Editing a minibinder against an actinomycete peptidase inhibitor

Target, a peptidase inhibitor from Actinomycetes, or possibly one domain of it: MLKRLIASTAVIATTALGTGLAVATPAAADPCPAGALCAYLYTDYRGDPGTVYGNNSNLLQYNKFNNAVSVSNSGTQCNVRIYSGLSRTGSSVNIPRGYGIGNLSGTAFYKNIASNHWC

Starting binder, 69 residues: MEFELEIDDDASDEELYEAFLELAKENGLDEDAAEFMLEIIKVLKPNGSVKFNIEHDGKTYDFVAKRKQ

Co-folded model of the target and the binder:
């Protein structure tokens, strides 16, 4: 019976409806400027982000990408792909506009966002 | 909102994507959300956990994905 189940809404307790008012303010205070890929030294997009625009072959030269714990895409055009190696090598993940990874520690990008490519 | 995704090692990519797409559609999200969930799972380390967020139409959806052995 332990057939591993496809993730479904079965583990969503009764919290599907947000508690409301507590979440309304975070969207208005997002520190990642429009058009940027942002990397943060803390979980959940906390702190002043490192910001980059356009495609970058070596993000490890920047402290906040070389030590990133969370990352967000405030791009206005398309998705951004981040890489764990320089010049678009290694593991990668595509991050759609407005999406983010609030804790990178389970991935190869923990303290290691090495390059990015938009679109 | 907050979701917990428990990922079965035996599930195929197609099975995972269909489940993610169904979850996304139930919440007013789209294929981008389902594809992101699938990409996240594929880069998770064994026994790893990752926290990610999806913003859509001014709403934030919080996810924790966990890979089981």
């Amino acid at each position: 019976m332990l057939k591993r189940l496809i993730a479904s809404t079965a583990v969503i307790a009764t919290t599907a409806l947000g508690t409301g008012l507590a979440v309304a303010t975070p969207a208005a205070a997002d520190p990642c400027p429009a058009g940027a890929l942002c990397a943060y030294l803390y979980t959940d997009y906390r702190g002043d982000p490192g910001t980059v625009y356009g495609n970058n072959s070596n993000l490890l030269q920047y402290n906040k990408f070389n030590n990133a714990v969370s990352v967000s895409n405030s791009g206005t055009q398309c998705n951004v792909r981040i890489y764990s190696g320089l010049s678009r090598t290694g593991s990668s993940v595509n991050i759609p506009r407005g999406y983010g990874i609030g804790n990178l520690s389970g991935t190869a990008f923990y303290k290691n966002i090495a390059s990015n490519h938009w679109c | 909102m907050e979701f917990e995704l428990e990922i079965d090692d035996d599930a195929s990519d197609e099975e995972l994507y269909e489940a993610f797409l169904e979850l996304a559609k139930e919440n007013g999200l789209d294929e981008d959300a389902a594809e992101f969930m699938l990409e996240i799972i594929k880069v998770l380390k064994p026994n790893g956990s990752v926290k990610f967020n999806i913003e859509h139409d001014g709403k934030t959806y919080d996810f924790v994905a966990k890979r089981k052995q």

At the starting site, the binder's second helix lays F36 across target N94, I95, P96, Y99 and I101, while binder E39 forms a salt bridge with target R81. The binder's second strand makes backbone hydrogen bonds with target G100, G102 and N103. All structures and outcomes here are computed, and none is measured in a laboratory.

Each trial edits the incumbent, the best binder so far. Residues belong to the binder unless marked as the target's.

Trial 1. Does the A33E and S49A variant hold on to the target more tightly?

Prediction: Seemingly not; its grip loosens. On the second helix, A33 hydrogen-bonds to target Y99 through its backbone. E33 also bonds to that tyrosine and rests against it, but the binder shifts and E55 leaves target G98. Strand position 49 only grazes the target either way. Neither edit is clearly the cause.

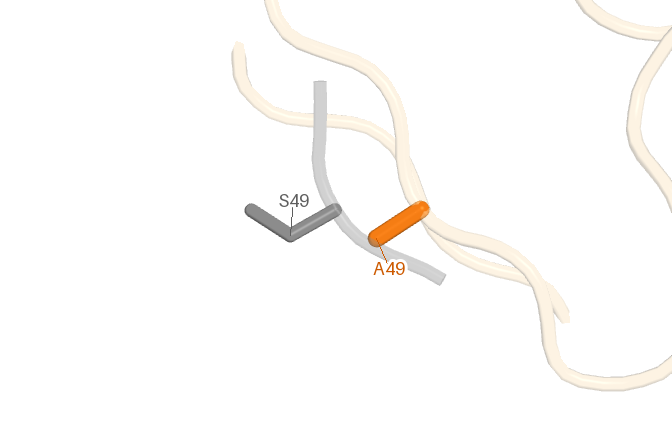
S49A, with the old side chain gray and the new one orange; target residues, blue in other close-ups, are too distant to appear. Only one of the repeated predictions is pictured each time, with dashes for its possible hydrogen bonds; the discussion ignores those that don't recur across predictions.

Trial 2. Plainly put, do V50I and I54Y help or harm binding?

Prediction: They harm it greatly. Both enlarge side chains on the second strand. Position 50 now reaches target I101 as well as T107, and position 54 reaches target G98 as well as Y99. However, I40, L44 and E55 lose contacts, suggesting that the added bulk unseats other parts of the binder.

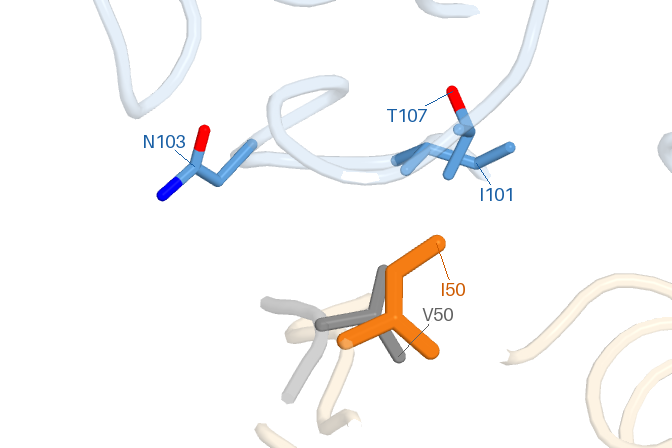
V50I beside target I101, N103 and T107.

Trial 3. What is the binding consequence of E39L with F52Y?

Prediction: Sharply reduced binding. The variant cannot be placed reliably on the target. Leucine can reproduce neither the salt bridge from E39 to target R81 nor its hydrogen bond to the backbone of target N94. F52Y adds a hydroxyl to a ring that lies against target I101 in the incumbent, and may also contribute.

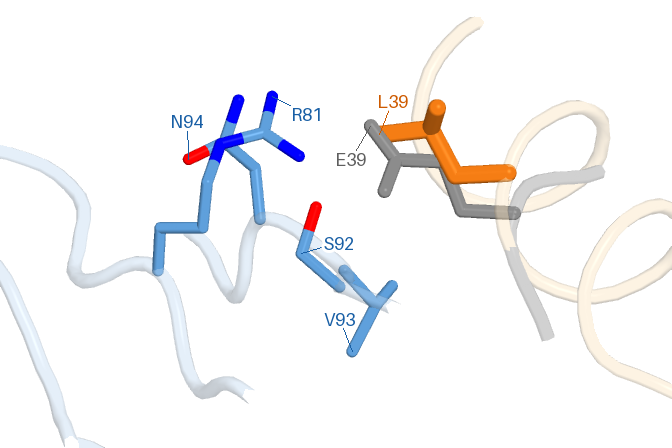
E39L with target R81, S92, V93 and N94.

Trial 4. In what direction, if any, do D30E and E39Y move binding?

Prediction: Steeply downward. Again no dependable arrangement emerges. D30E keeps the charge of a loop residue that only brushes target Y99, so the likelier cause is E39Y, which replaces the acidic partner of target R81 with a bulky neutral ring.

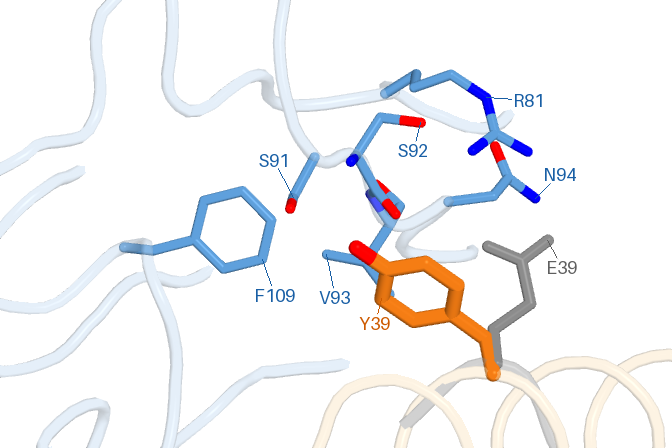
E39Y laid onto the incumbent's pose, near target R81, V93, N94 and F109.

Trial 5. Do E26Q and F36M compromise recognition of the target?

Prediction: Yes, recognition is compromised. Position 26, on the first helix, has no lasting contact in either form. M36 keeps target P96, Y99 and I101 but gives up target N94 and I95, and I40 and L44 also lose contacts. A flexible methionine probably covers this patch less well than a broad ring.

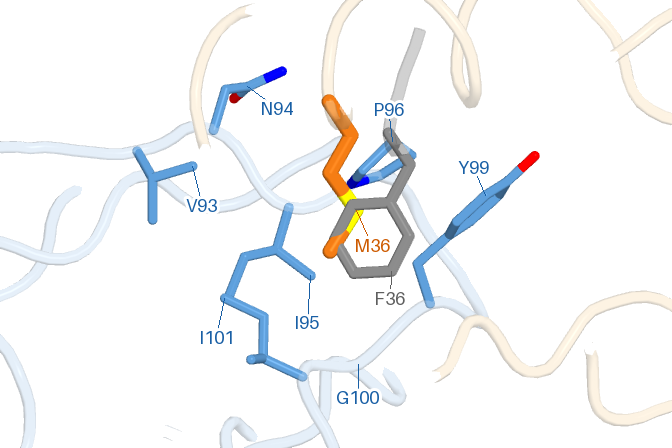
F36M among target N94, I95, P96, Y99 and I101.

Trial 6. True or false: the E2N and G48Y variant would outperform the incumbent in binding?

Prediction: True, it would outperform it. G48, on the second strand, has no stable contact, whereas Y48 lies against target S105 and G106. On the first strand, previously unengaged position 2 gains a backbone hydrogen bond with target A16, and E4 gains one with target T14. Either the new ring or this strand pairing could explain the gain. Both edits carry forward.

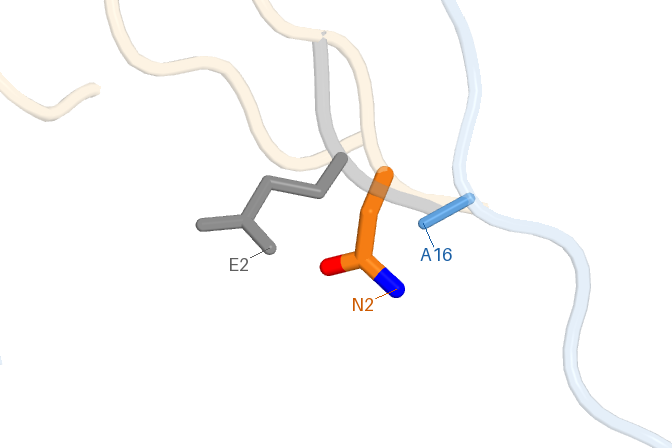
E2N beside target A16.

Trial 7. Does the A11W and F52L variant hold on more tightly?

Prediction: Seemingly not; its grip loosens. Loop residue A11 touches target A10, but the much larger tryptophan finds no regular partner. L52 meets target I101 more closely than F52 does, yet the binder shifts, and N2 and F3 lose their contacts near the target's N-terminus. The two edits' effects cannot be separated.

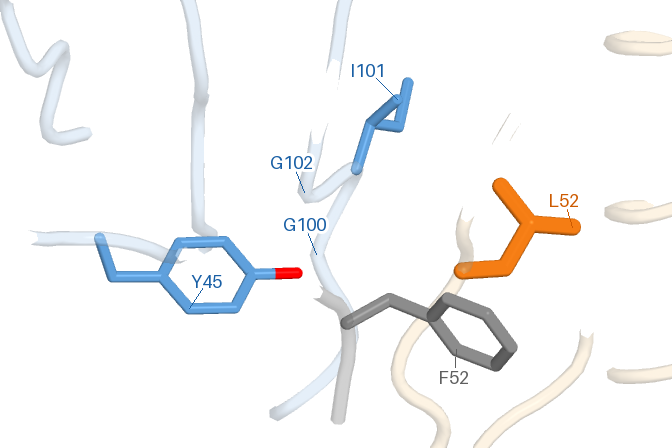
F52L with target Y45, G100, I101 and G102.

Trial 8. Do A33S and E39S help or harm binding?

Prediction: They harm it severely. S33 preserves a hydrogen bond to target Y99 and adds packing there. S39 still touches target V93 but loses the links to target R81 and the target N94 backbone. Serine is polar, but seems too short, and lacks the charge, to replace glutamate.

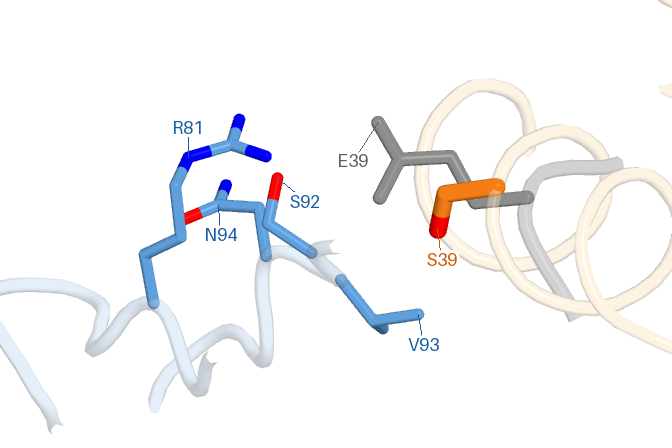
E39S with target R81, S92, V93 and N94.

Trial 9. What do E6D, E39K and V43L together mean for binding?

Prediction: Greatly reduced binding. Position 6 loses its backbone hydrogen bond with target I12, and helix position 43 trades target T107 for target V93 and F109. K39 loses the salt bridge and brings a positive charge toward target R81, so repulsion is a plausible contributor.

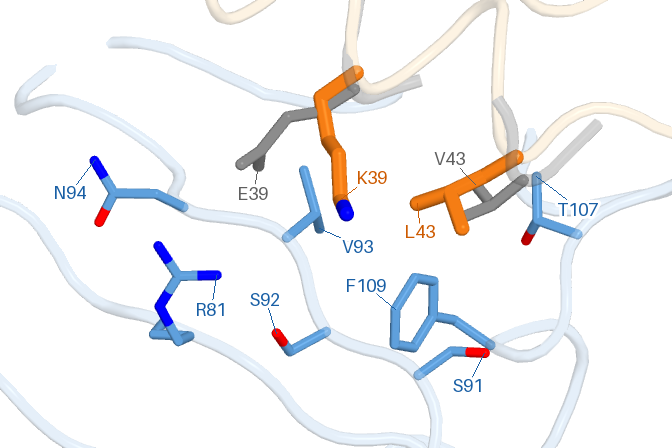
V43L and E39K near target R81, V93, N94, T107 and F109.

Trial 10. Which way, if any, do E15D and E22H move binding?

Prediction: No direction; it stays about level. Both positions are on the first helix and merely skim the target before and after. N2 and F3 lose contacts while D32 and E55 gain some, so the first strand's contacts appear replaceable. The incumbent is unchanged.

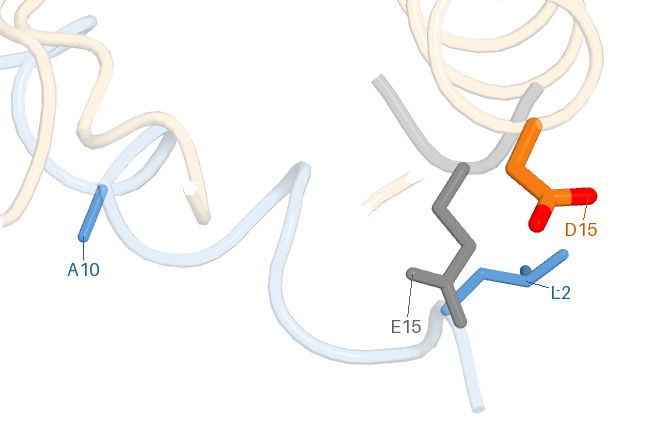
E15D with target L2 and A10.

Trial 11. Do N2M and E39T compromise recognition?

Prediction: Yes, recognition is badly compromised. M2 loses the backbone bond with target A16, although trial 10 tolerates that loss. T39, like serine, keeps contact with target V93 while dropping the bonds to target R81 and N94. This again points to the missing carboxylate.

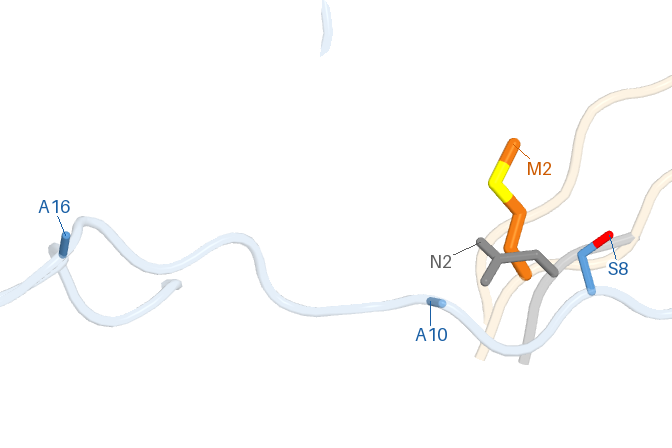
N2M with target S8, A10 and A16.

Trial 12. True or false: the A19V and I40E variant would bind better than the incumbent?

Prediction: False, it would fall far short. No trustworthy binding geometry is found. In the incumbent, A19 on the first helix touches target V11, and I40 on the second touches target I101. Burying a charge against that isoleucine is probably costly, though the larger V19 may also interfere.

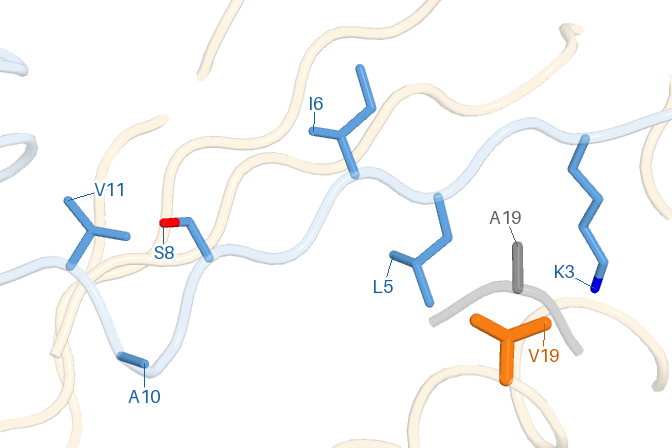
A19V near target L5, I6, A10 and V11.

Trial 13. Does the N2L, L5Y and E6W variant grip the target more tightly?

Prediction: Seemingly not; its grip loosens considerably. These first-strand positions give up backbone bonds with target A16 and I12 and packing against target A13, leaving only glancing contacts. Larger or greasier side chains may disturb how the strand lies without finding a pocket of their own.

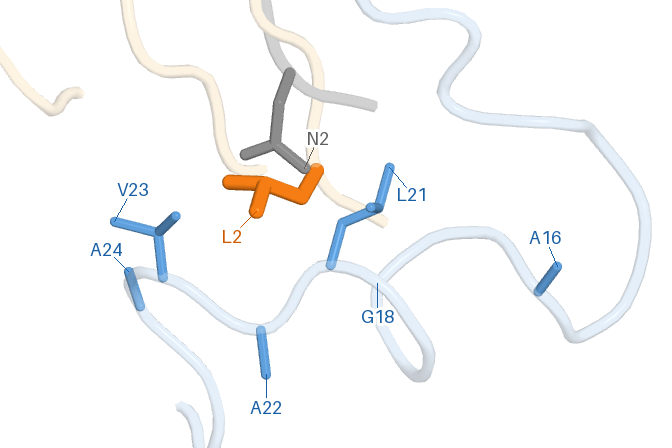
N2L near target A16, G18 and L21.

Trial 14. Do D32K, I40V and E55S help or harm binding?

Prediction: They help. On the second helix, D32 scarcely reaches target P96 and Y99, whereas K32 settles against both, plausibly using lysine's long hydrocarbon stem. V40 stays hydrophobic but eases away from target I101, which F52 now contacts. S55 keeps the strand's contact with target G98. No edit earns the credit alone, and all three carry forward.

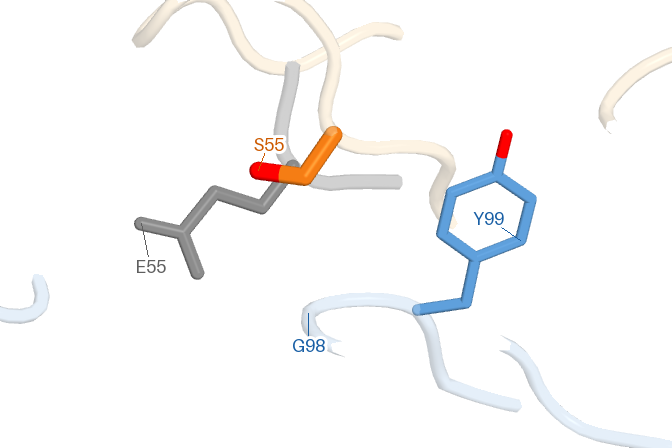
E55S beside target G98 and Y99.

Trial 15. What is the binding consequence of V43Y with I54L?

Prediction: Much reduced binding. V43 sits against target T107 and F109, while Y43 contacts target S91 instead, suggesting that the ring does not fit the same space. L54 retains target Y99, but the binder shifts and K51 loses its backbone bond with target N103.

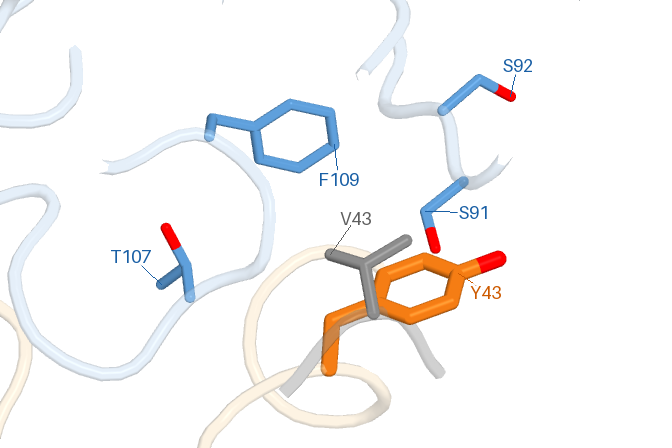
V43Y with target S91, S92, T107 and F109.

Trial 16. In what direction, if any, do D30P and N53H move binding?

Prediction: Upward. On the second strand, H53 keeps asparagine's hydrogen bonds with target Y45 and G100. It adds a bond to the backbone of target G98 and packing against target Y99 and G100, as suits a flat, polar ring. P30 only brushes target Y99 but may stiffen the loop before the second helix, where A33 and F36 gain contacts. Both edits carry forward.

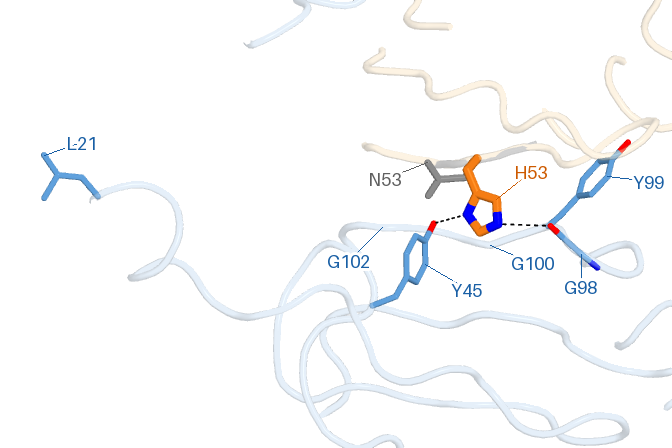
N53H among target Y45, G98, Y99 and G100.

Trial 17. Do A33L and L44R compromise recognition?

Prediction: Yes, recognition suffers heavily. Position 33 touches target Y99 either way. Loop residue L44 rests on target G106, whereas R44 hardly reaches it, and E39, V43 and K51 also lose contacts. Arginine may suit this spot poorly, or the larger L33 may nudge the helix.

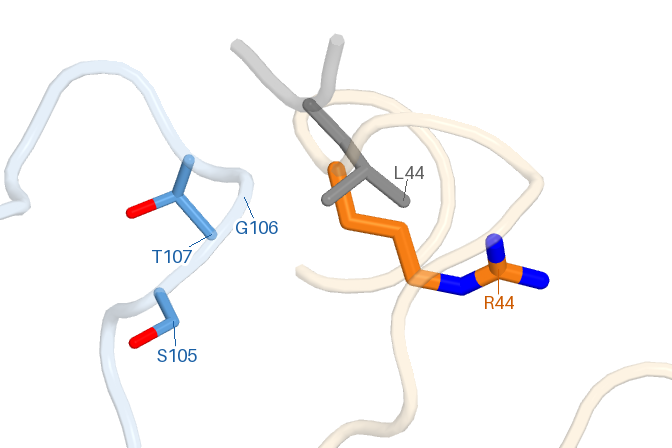
L44R beside target S105, G106 and T107.

Trial 18. True or false: the V40K and H53A variant would outperform the incumbent?

Prediction: False, it would underperform by a wide margin. Its position on the target becomes uncertain. K40 puts a charge where valine meets hydrophobic target I101, and A53 removes the ring that lies against and hydrogen-bonds to target Y45. Either could account for the drop.

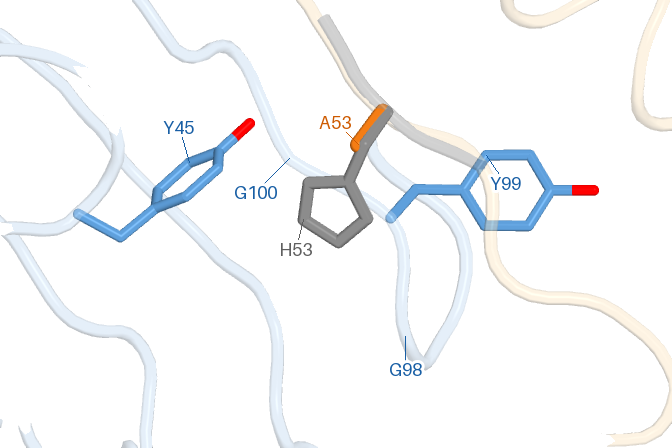
H53A laid onto the incumbent's pose, with target Y45, G98, Y99 and G100.

Trial 19. Does the S49T and V50T variant hold on more tightly?

Prediction: Seemingly yes. Both strand positions go from marginal contact to hydrogen bonding with target N103: T49 uses its own backbone, and T50 bonds to the target's backbone. Threonine keeps valine's strand-friendly branching and adds a hydroxyl, which may explain the fit. S55 also gains a backbone bond with target G98. Both edits are kept.

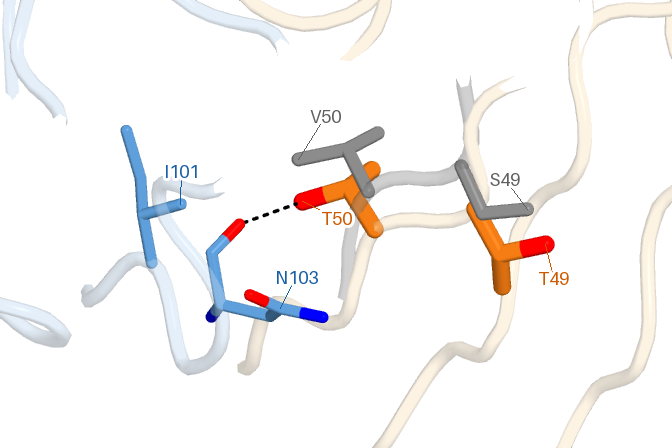
V50T and S49T beside target I101 and N103.

The best design overall comes from trial 19 and carries E2N, D30P, D32K, I40V, G48Y, S49T, V50T, N53H and E55S. It is predicted to bind far better than the start, with a confidently modelled interface.

Final binder: MNFELEIDDDASDEELYEAFLELAKENGLPEKAAEFMLEVIKVLKPNYTTKFHISHDGKTYDFVAKRKQ

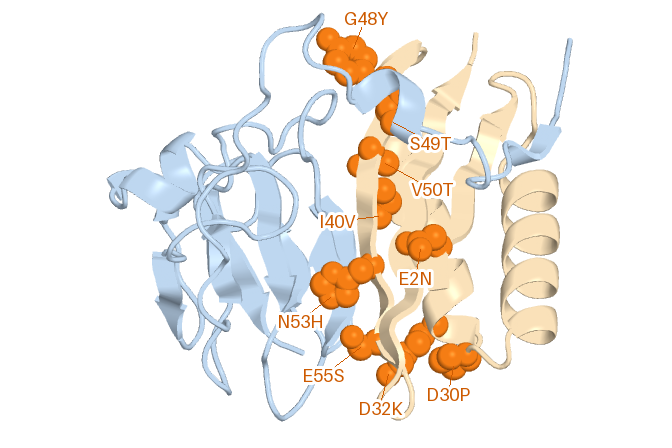
The final complex, with the target pale blue, the binder pale orange and side chains that differ from the start as orange spheres.

What does this target want from a binder? On the second helix, the predictions favor glutamate at 39, facing target R81 and N94. Every variant replacing it fares far worse, although each carries other edits too. They also favor phenylalanine at 36 over target I95, P96, Y99 and I101, a small alanine at 33, compact hydrophobic residues at 40 and 43, and leucine at loop position 44. Proline at 30 and lysine at 32 each belong to a favored combination.

Along the second strand, the predictions favor backbone pairing with target G98, G100, G102 and N103. Supporting it are tyrosine at 48, threonines at 49 and 50, the unedited K51 paired with target D44, and histidine at 53 against target Y45. Contacts near the target's N-terminus come and go, and look less dependable. With the caution that edits are only tested in groups, the predictions argue against charges at 40 or 44, extra bulk at 43 or 50, and replacing F52 or I54.